Antibody Fv mutations against a Patulibacter 4-oxalocrotonate tautomerase domain-containing protein

Target: MPILHVRALPTHDPTDVRSVVEGLCEDVAAATGIALAEISVTWTWLAAGHYATGGTAGAAQAEDEHPILVDVLVADRHPQERIERLLLAVADGLGRRTEVTRENVVVTAVPVRSGHVLGRGRIERW

Starting Fv, with heavy (HC) and light (LC) chains each numbered sequentially: VH: DVQLKQSGPGLVQPSQSLSITCTVSGFSLTSYRVHWVRQSPGKGLEWLGVIYASGSTKYNAAFISRLTISKDNSKSQVFFKMNSLQANDTGIYYCGRGGPPVDFAYWGQGTSVTVSS VL: DIQMTQTTSSLSASLGDRVTISCRASQDISYFLNWYQQKPDGTVKLLIYYADDLQSGVPSRFSGSGSGTDYSLTISNLEQEDIATYFCQQRYGSPRTFGGGTKLEIK

Modelled complex:
């Protein structure tokens, strides 16, 4: 952990998702010092019309509308300053690799309590 | 090898239309967007518009009333047409391949356009 | 429109020098800043995108820096082939806009 879930509308050009998710892993590791092997990123395309903000559904990913949504599952042992660096690194990492502005990303930290993760057959504690 | 080769007339009469064809190779127009920019002595580089891989377009508001960008994916050609040219439209017109996060990763050779008085 | 200003229009330097070219935006552009090189024959190529990311195939003597409204292109160990005009461009807003250019000459 952390585990990043990215959700975005279809882009006007094809996105090299592999390059983006690999880059986000590296960006989070560099910003936080968390080991690269512990970071996961998933990418989900939302169908056109399946994402509304302010009552308006979007058909395609705009640079400044319908923010890319990122949920970050993260152990609750991290100091606040590390969490903030993580969130900023995700928004910046998307801004440098996609067509959205870094302000058109919403990143949410979801803290996970010790003992609430099963990984590699073990309950993880911290 | 990514290339954008531009064709079209270099001399245009006032109030006539300018047409430039940007023929691309080394990439597919279904995968990358193409931007247009011009360079003039008085105004430097001005962004004109873009056609996305999807075929959607976006134009600089200053040119939207007289500019059309279109393409033929199967011929690897992007078409630029601007109506009602005047002397201050004289300059060098470029097409360029973009794609997130860049607008002009590769540039065409340019088309010099002179609007005779 | 976002105005891009390159206050130095012309610059002379010696082979092997380090030079820095500045670019200022009229508002915060959040690293959405590209650098282009236009050779004397009119050919143009991308050097730097997202303020500091080096384009594939561009020599490592080129680097970008900056944030907010102030950005720079640095060229270390100048070579003869670096004779060109250098332009910044913002992609934060519409329309895209360019700086006026900085012409680099080797003395």
């Amino acid at each position: 952990m952390p585990i990043l879930h990215v959700r975005a509308l279809p882009t006007h050009d094809p996105t090299d998702v592999r390059s983006v998710v690999e880059g986000l892993c590296e960006d989070v590791a560099a910003a936080t010092g968390i080991a690269l092997a512990e970071i996961s990123v998933t990418w989900t395309w939302l169908a056109a019309g399946h994402y509304a903000t302010g009552g308006t559904a979007g058909a395609a990913q705009a640079e400044d509308e319908h923010p890319i949504l990122v949920d970050v599952l993260v152990a609750d042992r991290h100091p606040q300053e590390r969490i903030e660096r993580l969130l900023l690194a995700v928004a910046d990492g998307l801004g440098r690799r996609t067509e959205v502005t870094r302000e058109n990303v919403v990143v949410t930290a979801v803290p996970v309590r010790s003992g609430h993760v099963l990984g590699r057959g073990r309950i993880e504690r911290w | 090898d990514v290339q954008l080769k531009q064709s079209g007339p270099g001399l245009v009469q006032p109030s006539q239309s300018l047409s430039i064809t940007c023929t691309v190779s080394g990439f597919s127009l279904t995968s990358y967007r193409v931007h247009w920019v011009r360079q003039s002595p008085g105004k430097g580089l001005e962004w004109l518009g873009v056609i996305y891989a999807s075929g959607s377009t976006k134009y600089n508001a200053a040119f939207i009333s007289r500019l059309t960008i279109s393409k033929d994916n199967s011929k690897s050609q992007v078409f630029f047409k601007m109506n009602s040219l005047q002397a201050n439209d004289t300059g060098i017109y470029y097409c360029g391949r973009g794609g997130p996060p860049v607008d002009f990763a590769y540039w065409g050779q340019g088309t010099s356009v002179t609007v005779s008085s | 429109d976002i105005q891009m200003t390159q206050t130095t229009s012309s610059l002379s330097a010696s082979l092997g020098d380090r030079v820095t070219i500045s670019c200022r935006a009229s508002q915060d552009i959040s690293y959405f800043l590209n650098w282009y090189q236009q050779k004397p024959d009119g050919t143009v190529k991308l050097l730097i995108y997202y303020a500091d990311d080096l384009q594939s195939g561009v020599p490592s003597r080129f680097s970008g820096s900056g944030s907010g409204t102030d950005y720079s292109l640095t060229i270390s160990n100048l070579e003869q082939e670096d004779i060109a005009t250098y332009f910044c461009q913002q992609r934060y807003g519409s329309p895209r806009t360019f700086g006026g250019g900085t012409k680099l000459e080797i003395k």

All structures and binding effects here are computed, not measured.

1. HC A53N + LC F32Y. HC Ala53 in CDR-H2 rests on target Asp13 and hydrogen-bonds to it through its backbone, while LC Phe32 in CDR-L1 lies against target Gly95 and Thr101. The variant scores far below the start, which remains the running best. No reliable complex emerges. Either larger side chain might crowd a close fit.

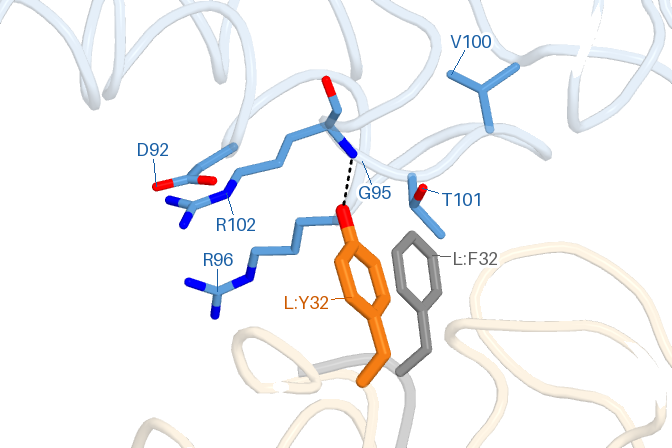
LC F32Y near target Gly95 and Thr101, with the old side chain gray, the new one orange and target residues blue. Each close-up shows one of several predicted models, with close polar atoms joined by dashes; the description keeps to bonds found in a majority of the models.

2. HC S31E + LC Y50D. HC Ser31 in CDR-H1 only grazes target Asp13 and Pro14. LC Tyr50 in CDR-L2 hydrogen-bonds to target Asp92 and covers Gly95 and Arg96. Predicted affinity is higher, making this the running best. HC Glu31 stays peripheral, and LC Asp50 touches only target Arg96, whose charge may suit it. Nearby, LC Ser30 trades target Glu103 for Asp92, LC Phe32 reaches target Arg96, and LC Asp53 loses its salt bridge to that arginine.

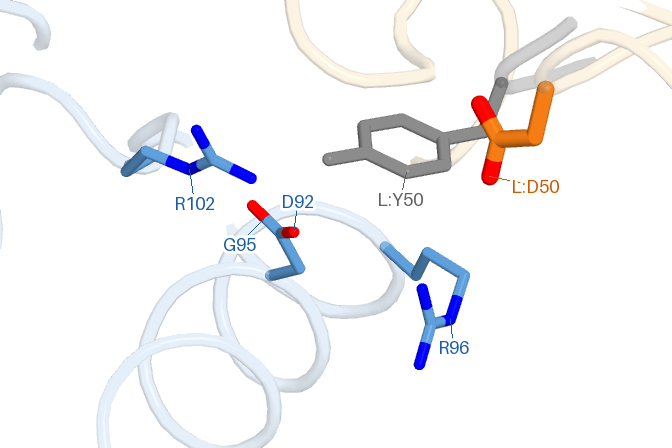
LC Y50D with target Asp92, Gly95 and Arg96.

3. LC Y31F + LC D50Y. LC Tyr31 in CDR-L1 brushes target Asp92, and LC Asp50 sits against target Arg96. The pair is predicted to be harmless but no better, so variant 2 stays. LC Phe31 makes little contact, while LC Tyr50 regains its original partners and LC Ser30 lets go of target Asp92. Two arrangements seem comparably good here, which cautions against crediting the earlier gain to LC Asp50 alone.

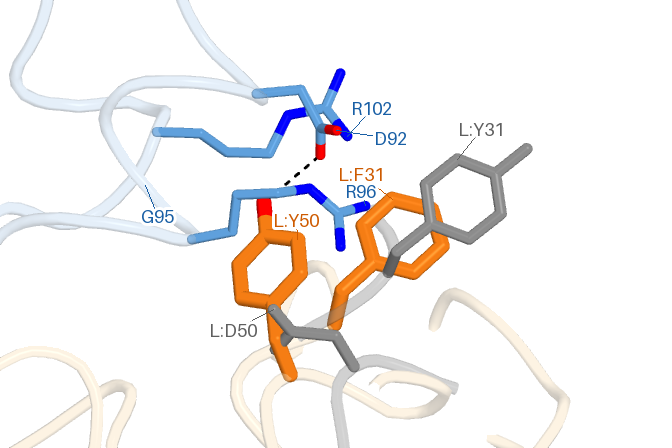
LC Y31F + LC D50Y beside target Asp92, Gly95, Arg96 and Arg102.

4. HC P100V + LC S30D + LC R96H. HC Pro100 in CDR-H3 contacts target Arg97 and Thr98, LC Ser30 hydrogen-bonds to target Asp92 and Arg102, and LC Arg96 in CDR-L3 forms a salt bridge with target Glu63. The calculation strongly disfavors the trio, and it is dropped. The binding mode becomes uncertain. A looser loop, a carboxylate facing target Asp92 and a lost charge pair are all plausible causes.

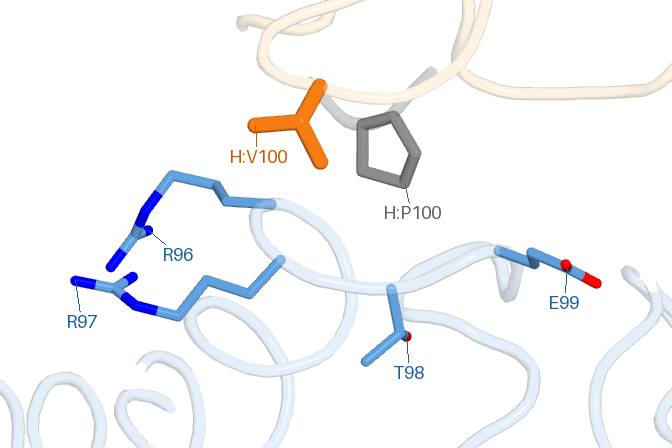
HC P100V near target Arg97 and Thr98.

5. HC Y52H + LC F32R. HC Tyr52 in CDR-H2 leans on target His12, and LC Phe32 covers Asp92, Gly95 and Arg96 of a target helix. This variant badly underperforms variant 2 in silico and is discarded. HC His52 adds a hydrogen bond to target Asp13, but LC Arg32 touches only target Gly95 and Arg102. Replacing a flat ring with a positive charge among target arginines may outweigh the new bond.

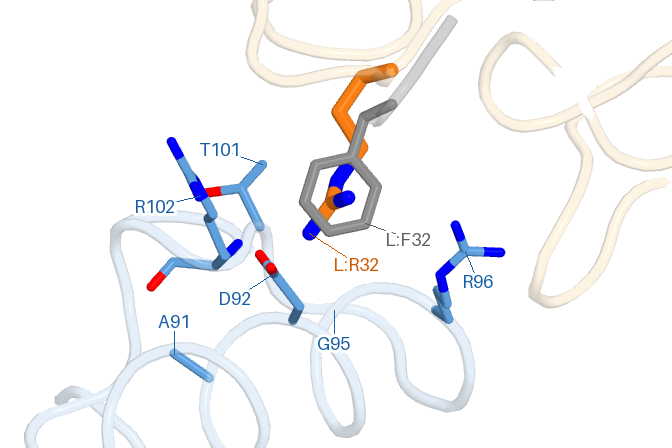
LC F32R among target Gly95, Arg96 and Arg102.

6. LC Y31K + LC Y92F. LC Tyr31 is marginal to the interface. LC Tyr92 in CDR-L3 lies along target Arg102 and Glu103, with a backbone hydrogen bond to Thr101. The result scores above variant 2 and becomes the running best. LC Lys31 finds no lasting partner, whereas LC Phe92 keeps the packing and pairs backbone to backbone with target Arg102 and Glu103. HC Arg33 also gains a salt bridge to target Glu63. Losing the hydroxyl may let the loops settle together, though neither mutation is tested alone.

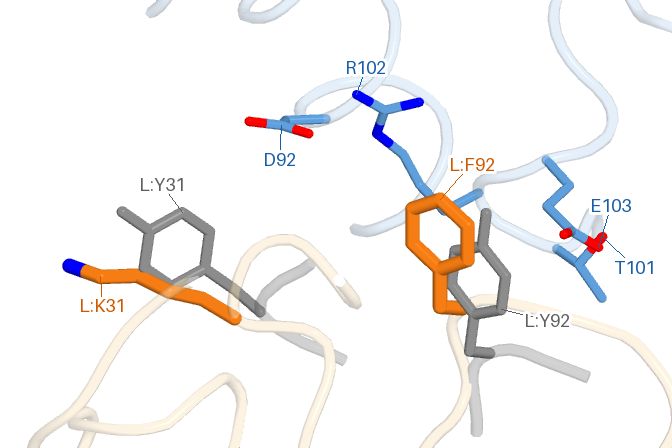
LC Y31K + LC Y92F with target Asp92, Thr101, Arg102 and Glu103.

7. HC A53Y + LC F32H + LC G93S. HC Ala53 sits on target Asp13, LC Phe32 spans the target helix and Arg102, and LC Gly93 in CDR-L3 skims target Thr101 and Glu103. Predicted affinity is much lower, so variant 6 holds. HC Tyr53 spreads over target residues 11 to 14, but HC Ser54 loses its backbone pairing with target His12. LC His32 hydrogen-bonds to target Asp92 yet leaves Arg96, and LC Ser93 meets target Glu103. The added contacts may come at the cost of better ones.

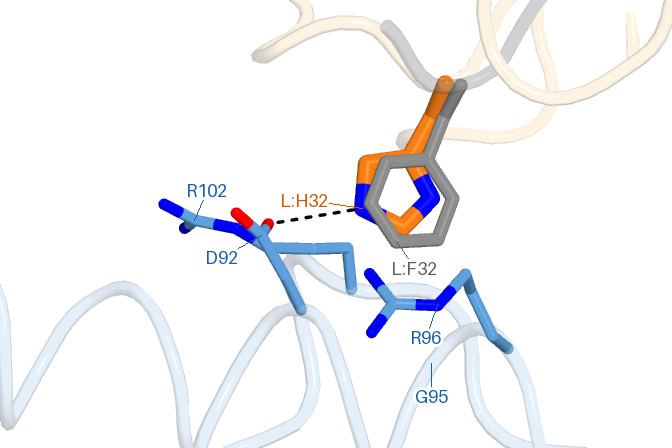
LC F32H with target Asp92, Gly95, Arg96 and Arg102.

8. HC S56A + HC K58S + LC G93S. In CDR-H2, HC Ser56 hardly reaches target His12, while HC Lys58 forms salt bridges with target Glu63 and Asp64. LC Gly93 again offers little contact. The set outperforms variant 6 in silico and takes over as the running best. HC Ala56 now nestles against target His12, LC Ser93 hydrogen-bonds to target Glu103, and HC Ser58 has no stable contact. The lysine's bridges appear dispensable, perhaps because exposed charge pairs gain little over solvation.

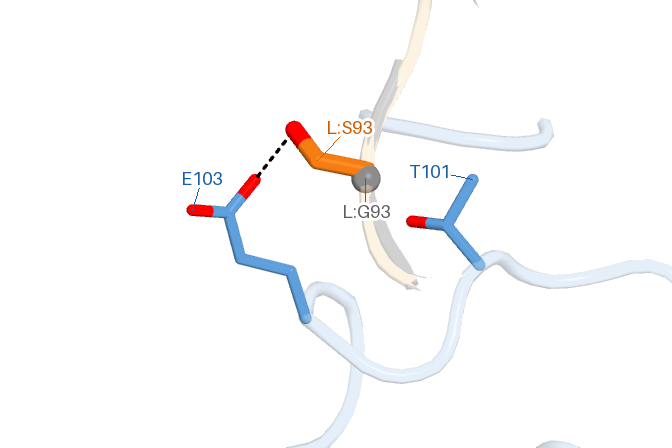
LC G93S next to target Thr101 and Glu103.

9. HC S54T + LC S93H. HC Ser54 in CDR-H2 holds target His12 by packing and hydrogen bonds, including a backbone pair. LC Ser93 bonds to target Glu103. Together the mutations are predicted to be very harmful, and neither is kept. Both new residues preserve those interactions, and LC His93 adds packing on target Glu103, so the contacts do not explain the drop.

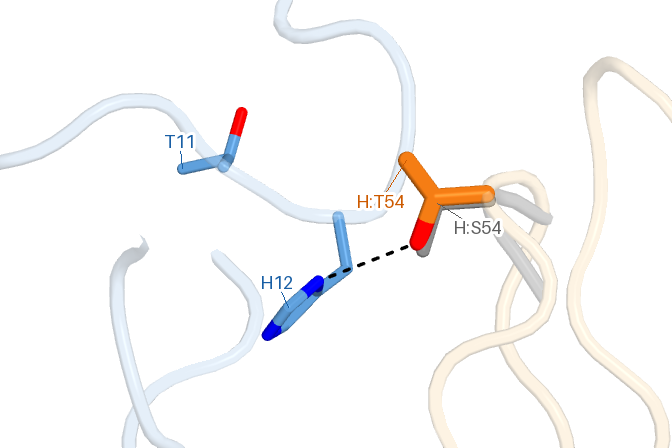
HC S54T beside target Thr11 and His12.

10. HC R33Y + LC F32Y. HC Arg33 in CDR-H1 forms a salt bridge with target Asp13 and touches Glu99, while LC Phe32 covers the target helix and Arg102. The variant scores far below variant 8 and is set aside. No dependable pose is found. Removing a positive charge from an acidic patch is a likely cost, but LC F32Y, shared with variant 1, is also suspect.

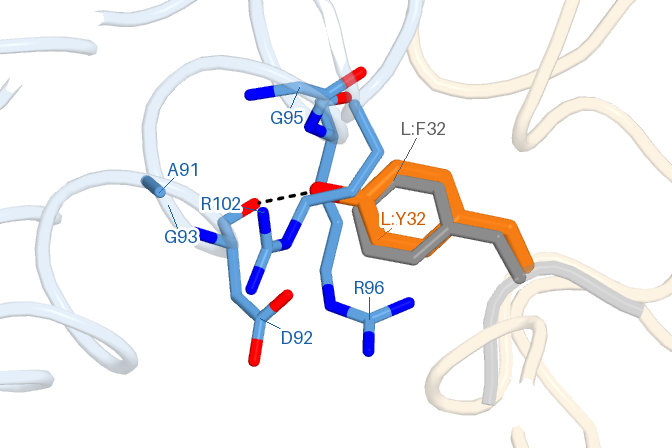
LC F32Y with target Asp92, Gly95, Arg96 and Arg102.

11. LC R91I + LC F92D. LC Arg91 in CDR-L3 hydrogen-bonds to the backbone of target Gly95, and LC Phe92 pairs with target Arg102 and Glu103. Modelled affinity falls sharply, leaving variant 8 in place. LC Ile91 cannot make that side-chain bond and only grazes target Thr101. LC Asp92 gains a salt bridge to target Arg102, apparently too little to replace the lost packing and backbone bonds.

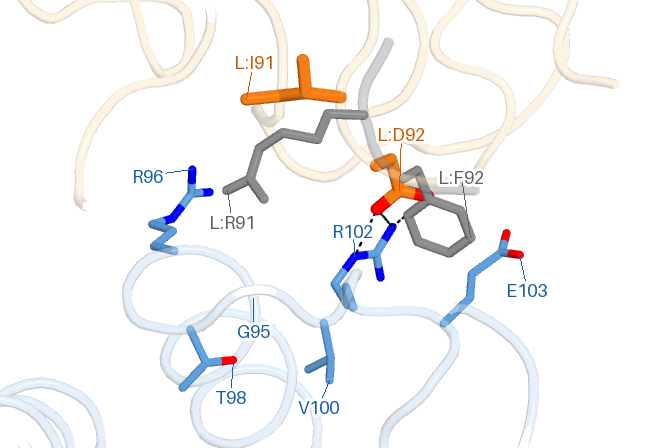
LC R91I + LC F92D near target Gly95, Arg102 and Glu103.

12. HC Y52F + HC S58G. HC Tyr52 contacts target His12 and Asp13 and hydrogen-bonds to Glu63, whereas HC Ser58 has no regular partner. The calculation rates this about level with variant 8, which is retained. HC Phe52 keeps only the target His12 contact, and HC Gly58 stays unengaged. The ring probably matters more than its hydroxyl.

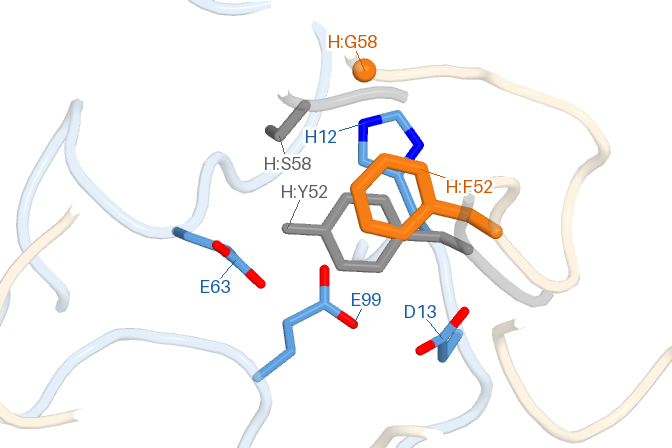
HC Y52F + HC S58G with target His12, Asp13 and Glu63.

13. HC S54R + LC D50T + LC F92H. These residues engage target His12, Arg96 and the Arg102–Glu103 stretch, respectively. The combination underperforms in silico and is not adopted. HC Arg54 keeps the backbone pairing and reaches target Thr11 and Pro14, and LC Thr50 still touches target Arg96. LC His92 bonds to target Glu103 but loses the backbone pairing, while LC Ser30 and Phe32 slip off target Asp92. A poorer light-chain fit seems likely.

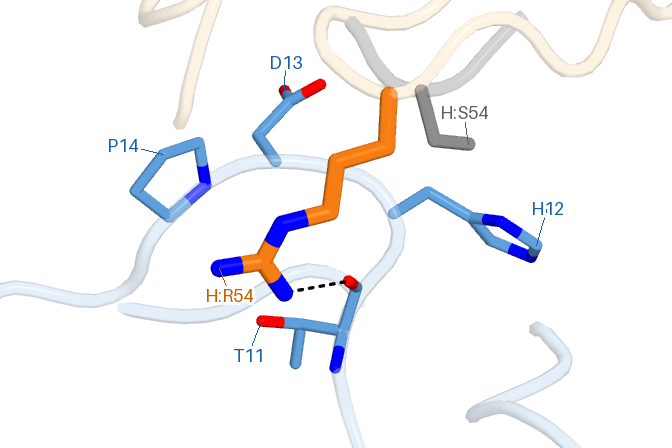
HC S54R beside target Thr11, His12 and Pro14.

14. HC A56V + LC F92I. HC Ala56 rests on target His12, and LC Phe92 lies along target Arg102 and Glu103. The pair is heavily disfavored by the calculation and is left behind. HC Val56 keeps its contact, but LC Ile92 shifts to target Thr101, and LC Ser93 and Ser94 lose target Glu103 and Asp64. Hydrophobicity alone seems insufficient at LC 92, where a flat, nonpolar ring may be what aligns the loop.

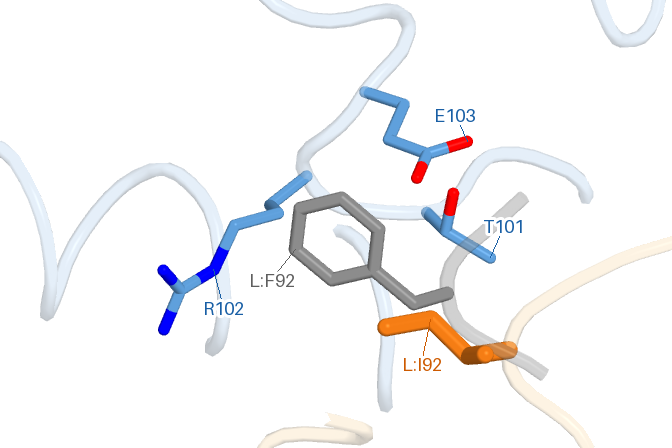
LC F92I with target Thr101, Arg102 and Glu103.

The overall best is variant 8, which scores far above the start and has a confidently predicted interface. It carries HC S31E + HC S56A + HC K58S + LC Y31K + LC Y50D + LC Y92F + LC G93S.

Final sequence: VH: DVQLKQSGPGLVQPSQSLSITCTVSGFSLTEYRVHWVRQSPGKGLEWLGVIYASGATSYNAAFISRLTISKDNSKSQVFFKMNSLQANDTGIYYCGRGGPPVDFAYWGQGTSVTVSS VL: DIQMTQTTSSLSASLGDRVTISCRASQDISKFLNWYQQKPDGTVKLLIYDADDLQSGVPSRFSGSGSGTDYSLTISNLEQEDIATYFCQQRFSSPRTFGGGTKLEIK

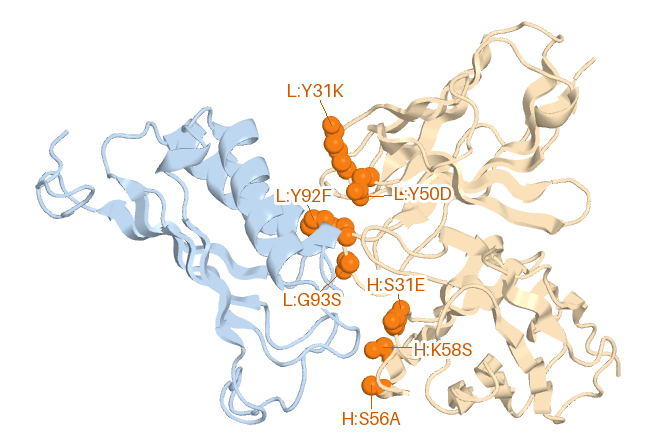
The final complex, with the target pale blue, the binder pale orange and side chains that differ from the start as orange spheres.

What does this target want from a binder? Since mutations always come in groups, single-position preferences are inferences. At the target's His12–Asp13 loop, the predictions favor HC Arg33 for charge pairing, Tyr or Phe at HC 52, and small residues at HC 53, 54 and 56. Along the target helix they favor Phe at LC 32, flanked by the hydrogen bonds of LC Ser30 and Arg91, with HC Pro100 against target Arg97. At target Arg102 and Glu103, they favor LC Phe92 with its backbone pairing, followed by a small polar LC Ser93. LC Arg96 appears worth keeping opposite target Glu63, while LC 31, LC 50 and HC 58 look more tolerant.

The predictions argue against enlarging the small CDR-H2 residues, replacing either LC phenylalanine, or trading close packing and backbone bonds for an extra side-chain hydrogen bond or salt bridge.